The target was sulfite reductase from Thermodesulfobacteriota, possibly a single domain of it.

Target sequence: METVEYMGKTFSVDEDGFIDDFNNYCPEWLQWVKTVEGIDEINDEHMKLVVVLRDYYAKNGIAPMVRILSKTTGFKLKHIYELFPSGPGKGACKMAALPKPTGCV

Starting binder sequence: GKKKHKLSKAEKKLIKIAKKVLKKAKKQKDSDVKEMMEVIAETVIKLVKKGEHERIKDALSGFPGEDRKEVKHVLKLIRKALKKVEKQQ

Structure prediction before any mutation:
């Protein structure tokens, strides 16, 4: 685990940059991931994905499959990739402070 | 106006593979398979042309649990070609 200090906050992250604790989600974390992922501005569509991911994980204990995320938000898969260039897994889940997605691929 | 990234031989090969995937995707009758193949191929081409090949692995992690054979095959091809790009770095 490595330490990230950003805007007066300290975060413990794994080798892929995922935060160690779901509950350490905060505005400073959002801005840190925005910077690392090269996202210009976090908008309402980014936040819709983040909120849906956090709600799904809190309820189910795992991240949703990408098709479930697409259906729930109404966003086409291509649009999710436009919002998060690293994709829904390592882009959106990271910003949402979810653990690194498990499973194949 | 951003400066264009100059492509290596391995990067050109990876783009060629991704373009073949895109052509195959347009012939797919299953709209889910088509969309997934197109997103994968377009994302790879975009990131390689921007000189950001290191981000491709993260982008492809958006398909956890995918069981569609056509998509699995495409991901395997892309990852194999990506390893050659990483070796030239």
């Amino acid at each position: 685990m490595e330490t990230v200090e950003y805007m007066g906050k300290t975060f413990s992250v794994d080798e892929d940059g995922f935060i160690d604790d779901f509950n350490n989600y905060c505005p400073e974390w959002l801005q840190w991931v925005k910077t690392v992922e090269g996202i210009d501005e976090i908008n309402d569509e980014h936040m819709k994905l983040v909120v849906v991911l956090r709600d799904y994980y809190a309820k189910n204990g795992i991240a949703p499959m990408v098709r479930i995320l697409s259906k729930t938000t109404g966003f086409k898969l291509k649009h999710i990739y436009e919002l998060f260039p690293s994709g829904p897994g390592k882009g959106a889940c990271k910003m949402a402070a979810l653990p690194k997605p498990t499973g194949c691929v | 106006g951003k400066k264009k990234h100059k492509l290596s031989k391995a990067e050109k090969k990876l783009i060629k593979i991704a373009k073949k995937v895109l052509k195959k995707a347009k012939k797919q009758k299953d709209s889910d398979v088509k969309e997934m193949m197109e997103v994968i191929a377009e994302t790879v081409i975009k990131l390689v042309k921007k000189g950001e090949h290191e981000r491709i692995k993260d982008a492809l992690s958006g398909f956890p649990g995918e069981d569609r054979k056509e998509v699995k095959h495409v991901l395997k091809l892309i990852r194999k070609a990506l390893k050659k790009v990483e070796k030239q770095q």

Every structure and binding outcome here came from computation, not from experiment.

## Mutant 1: V39Y and D58Y

Carrying V39Y and D58Y, the binder was predicted to interact more weakly than its parent, the starting design. Val39 had rested against target Leu77, Lys78 and Tyr81, while Asp58 formed a salt bridge with target Lys90. The mutant could not be placed reliably, but tyrosine may have crowded the first site and could not supply the charge at the second.

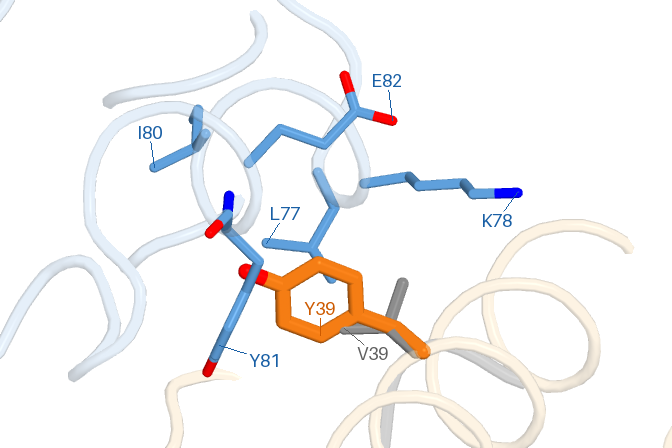
V39Y overlaid on the parent's pose near target Leu77, Lys78 and Tyr81, with the old side chain gray, the new one orange and target residues blue. These views use one predicted model apiece and draw its polar contacts as dashes; the text goes by what most predictions agree on, which may be fewer bonds.

## Mutant 2: E35T and R55V

The E35T/R55V mutant may well bind less tightly than the parent, according to the modelling. Glu35 had hydrogen-bonded to the backbone of target Leu77, and Arg55 had grazed target Pro85 and Ser86. No dependable pose emerged, though the shorter, branched replacements may have lacked the reach.

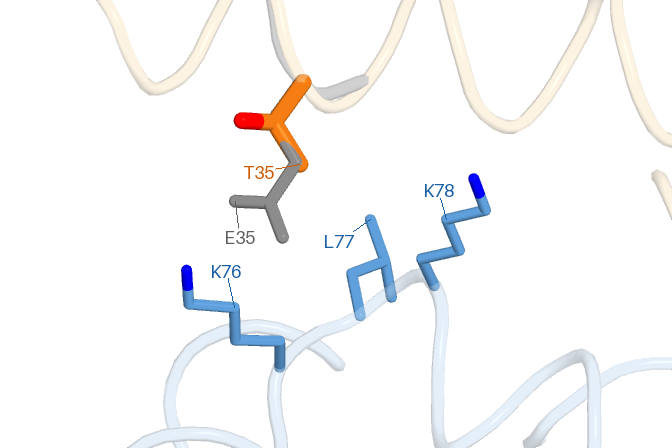
E35T overlaid on the parent's pose beside target Lys76, Leu77 and Lys78.

## Mutant 3: R55Y and L75Y

Our calculations indicated that R55Y with L75Y favored complex formation, and this mutant became the parent. Neither tyrosine touched the target consistently, so their contacts did not explain the gain. A backbone hydrogen bond did appear between binder Gly62 and target Val105, hinting at an indirect effect on the binder's loop.

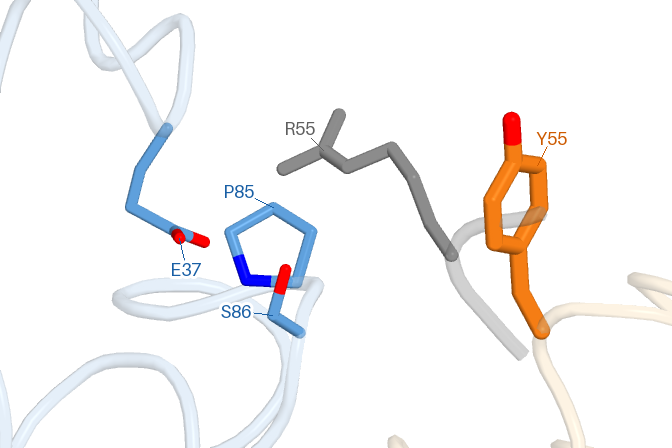
R55Y with target Glu37, Pro85 and Ser86.

## Mutant 4: E42L and F63I

The expected effect of E42L and F63I on affinity was strongly detrimental. In the parent, Glu42 brushed target Lys78 and Phe63 lay against target Leu77. The mutant's placement was too uncertain to read, but losing either an acid near the lysine or a broad aromatic face could have been costly.

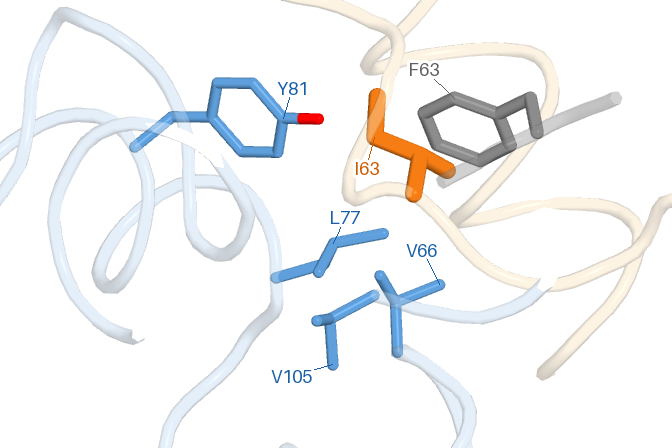
F63I overlaid on the parent's pose among target Val66, Leu77, Tyr81 and Val105.

## Mutant 5: T43H and S61F

Following T43H and S61F, the complex showed improved predicted binding, and both were kept. Thr43 had only skimmed target Tyr81, whereas histidine pressed against Tyr81 and Pro85 and hydrogen-bonded to the Pro85 backbone. Phe61 turned serine's glancing contacts into packing against target Lys90, Pro101 and the tail from Gly103 to Val105.

The binder also shifted, bringing its Ile40 onto target Tyr81 and its Tyr55 onto target Glu37 and Pro85. The added packing apparently outweighed lost polar contacts with target Lys71, Leu77 and Tyr81.

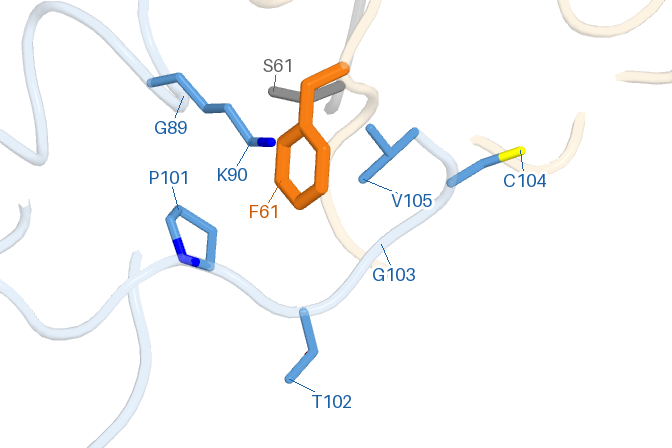
S61F with target Lys90, Pro101, Gly103, Cys104 and Val105.

## Mutant 6: D32Y and E52K

With D32Y and E52K, the binder formed a stronger computed interaction than the parent and replaced it. Asp32's salt bridge to target Arg67 gave way to a ring lying against Val66 and Arg67, plausibly a good trade because exposed ion pairs compete with water. Lys52 merely grazed target Gly38, where glutamate had made no lasting contact, but its share could not be separated.

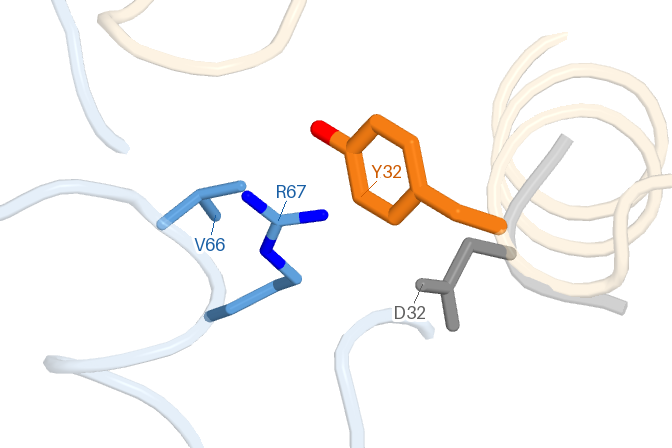
D32Y beside target Val66 and Arg67.

## Mutant 7: A59L and E66Y

The A59L/E66Y mutant was predicted to bind far less tightly than the parent. Ala59 had sat against target Ser86, their backbones hydrogen-bonded. Leucine reached target Tyr81 but lost that bond, and binder Ile40 came off Tyr81, suggesting that the bulk disturbed a close fit. Position 66 only exchanged a faint contact with target Val66 for one with Cys104.

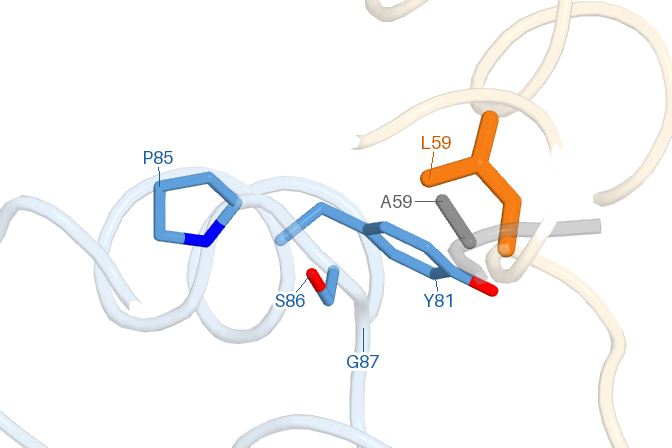
A59L with target Tyr81, Pro85, Ser86 and Gly87.

## Mutant 8: A59N and F63M

Our calculations indicated that A59N with F63M strongly disfavored complex formation. Residue 59 now made its backbone hydrogen bond to target Tyr81 instead of Ser86. Methionine kept Phe63's contacts with target Val66, Pro88, Gly89 and Cys93 but lost Pro64, Met65 and Pro101, so it probably filled this largely nonpolar site less well.

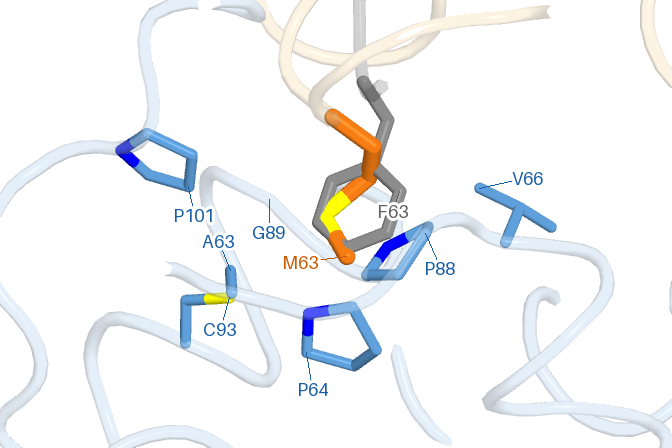
F63M among target Pro64, Val66, Pro88, Gly89, Cys93 and Pro101.

## Mutant 9: Y55F and P64I

The predicted effect of Y55F and P64I on affinity was detrimental. Phe55 stayed against target Glu37 and Pro85 but lacked tyrosine's hydrogen bond to the backbone of target Gly38. Ile64 traded proline's light contacts with target Met65, Pro101 and Thr102 for a slight touch on Val105, and may have loosened the binder's loop.

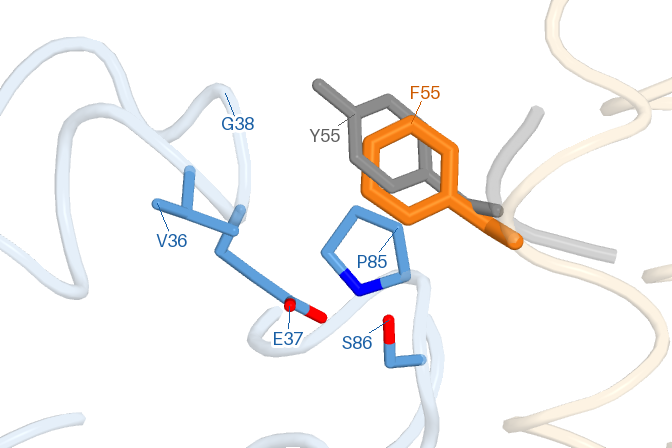
Y55F with target Glu37, Gly38 and Pro85.

## Mutant 10: K16R and Y32F

Following K16R and Y32F, modelled binding improved, making this the new parent. Residue 16 had no stable target contact before or after, and Phe32 lay against target Val66 and Arg67 just as tyrosine had, so the hydroxyl seemed dispensable. Binder Glu66 gained a hydrogen bond to the backbone of target Arg67, which could not be traced to either mutation.

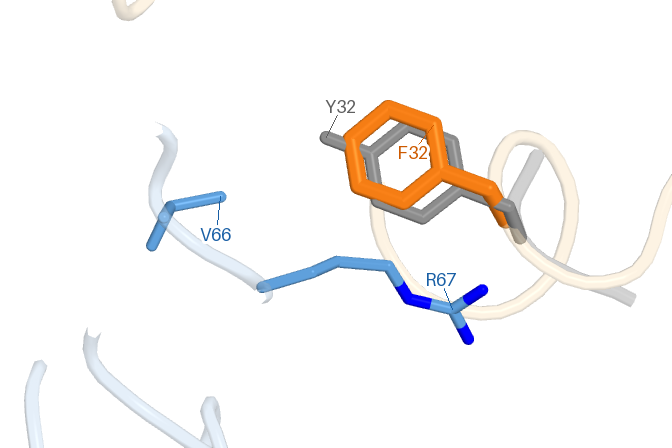
Y32F beside target Val66 and Arg67.

## Mutant 11: A59F and P64N

Carrying A59F and P64N, the binder formed a much weaker predicted interaction than the parent. Phe59 leaned on target Tyr81 but gave up alanine's packing and backbone bond with Ser86, and binder Ile40 again left Tyr81. Asn64 replaced proline's firm contact with target Thr102 with only loose ones. Both changes may have unsettled the close approach.

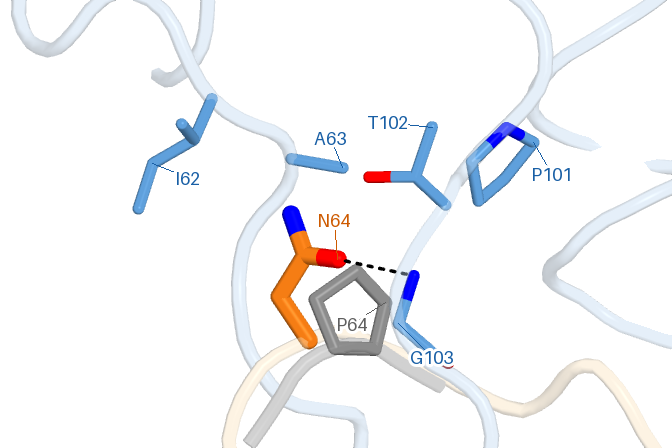
P64N near target Ile62, Ala63 and Thr102.

## Mutant 12: F32Y and A59G

The F32Y/A59G mutant may well bind far less tightly than the parent, by our calculations. Tyr32 held target Arg67 but lost Val66, while Gly59 only skimmed target Ser86 through Lys90, without the backbone bond. Since tyrosine had served at 32 before, glycine was the likelier cause. Alanine seemed to offer both helix stability and just enough bulk.

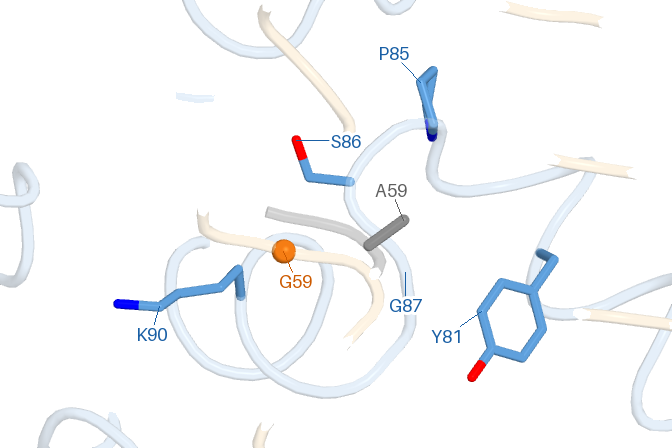
A59G with target Tyr81, Ser86, Gly87 and Lys90.

## Mutant 13: Y55F and P64Q

Our calculations indicated that Y55F with P64Q strongly disfavored the complex. Phe55 preserved the contacts with target Glu37 and Pro85, and this parent's Tyr55 had no hydrogen bond to lose. Gln64, however, let go of target Thr102, and the binder shifted, losing its contacts from Phe32 to target Val66 and Phe61 to target Gly89. That cast suspicion on removing the rigid proline.

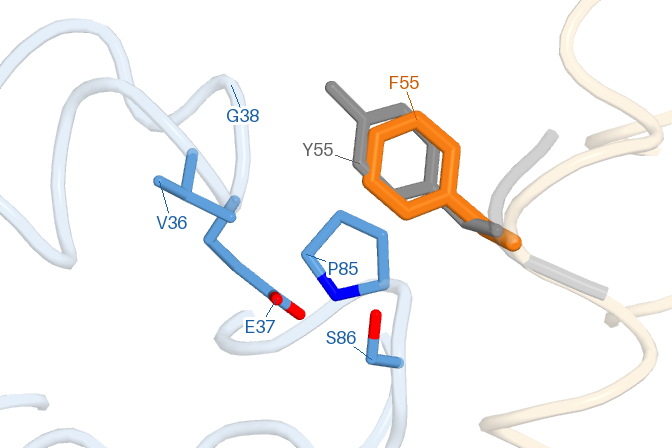
Y55F near target Glu37, Pro85 and Ser86.

## Mutant 14: E35M and F63W

The computed effect of E35M and F63W on affinity was severely detrimental. Met35 held target Leu77 more loosely than glutamate had. Trp63 retained phenylalanine's contacts, added target Cys93 and hydrogen-bonded to the backbone of target Pro64. These contacts did not account for so large a loss, though the bigger ring may have fitted with strain.

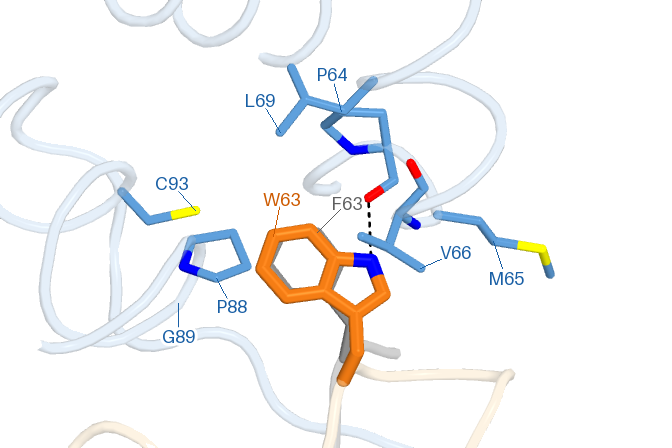
F63W among target Pro64, Met65, Val66, Pro88, Gly89 and Cys93.

## Mutant 15: K2S and G65R

Following K2S and G65R, the complex showed impaired predicted binding. Residue 2 had no persistent target contact in either form. Gly65 had brushed target Met65, whereas arginine reached Cys104, and binder Phe61 lost target Gly89. The loop may have needed glycine's backbone freedom more than another contact.

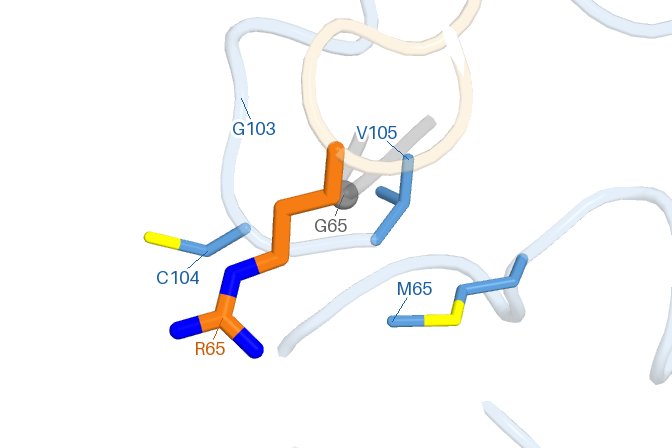
G65R with target Met65, Gly103, Cys104 and Val105.

## Mutant 16: M36E and K76R

With M36E and K76R, the modelled interaction was far weaker than the parent's. Met36 had lightly touched target Leu77 and Tyr81, and glutamate put a charge against the nonpolar Leu77, probably at a desolvation cost. Residue 76 remained unengaged. Despite new polar contacts elsewhere, binder Glu42 lost its salt bridge to target Lys78, and binder Tyr55 left target Glu37 and Pro85.

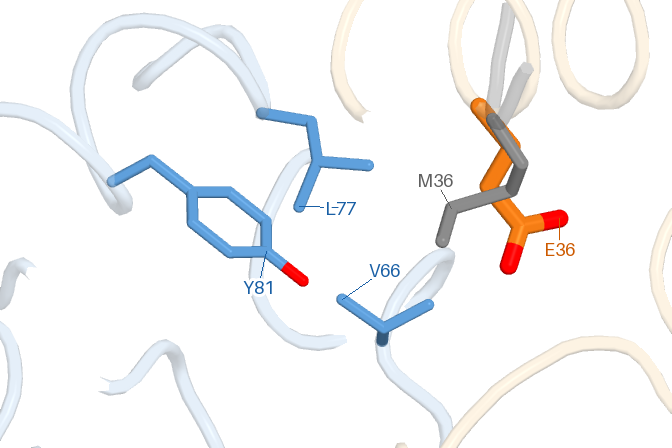
M36E near target Val66, Leu77 and Tyr81.

## What the target wants

Mutant 10 was the best overall, with a confidently modelled interface and far better predicted binding than the start. It carried K16R, D32F, T43H, E52K, R55Y, S61F and L75Y.

Final binder sequence: GKKKHKLSKAEKKLIRIAKKVLKKAKKQKDSFVKEMMEVIAEHVIKLVKKGKHEYIKDALFGFPGEDRKEVKHVYKLIRKALKKVEKQQ

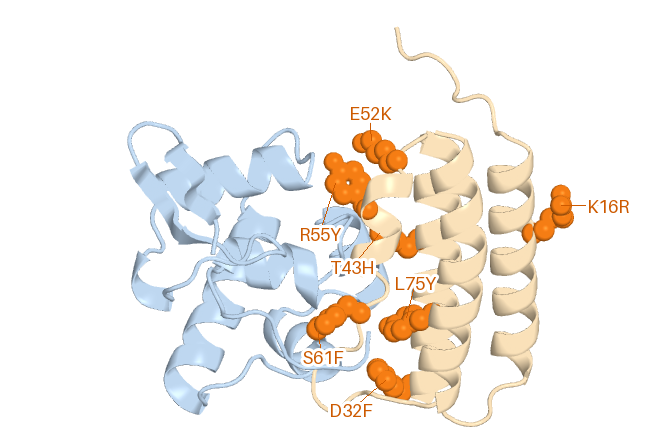
The final complex, with the target pale blue, the binder pale orange and side chains that differ from the start as orange spheres.

The predictions favored rings at several binder positions: Phe32 against target Val66 and Arg67, His43 against target Tyr81 and Pro85, Tyr55 against target Glu37 and Pro85, and Phe61 against target Gly89, Lys90 and Pro101. They also favored keeping Phe63 between target Pro64–Val66 and Pro88–Gly89, and a small Ala59 for backbone pairing with target Ser86.

Binder Glu35, Val39 and Ile40 covered the target's Leu77–Tyr81 helix, and binder Glu42, Lys46 and Asp58 supplied complementary charges for target Lys78, Glu82 and Lys90. The target's tail was held by binder Gly62, Asp67, Lys72 and Arg79.

The calculations argued against resizing binder residues 59 or 63, replacing the loop's Pro64 or Gly65, or placing an acid at 36. Because every mutant carried paired changes, these preferences remained inferences, and extra contacts alone did not guarantee better predicted binding.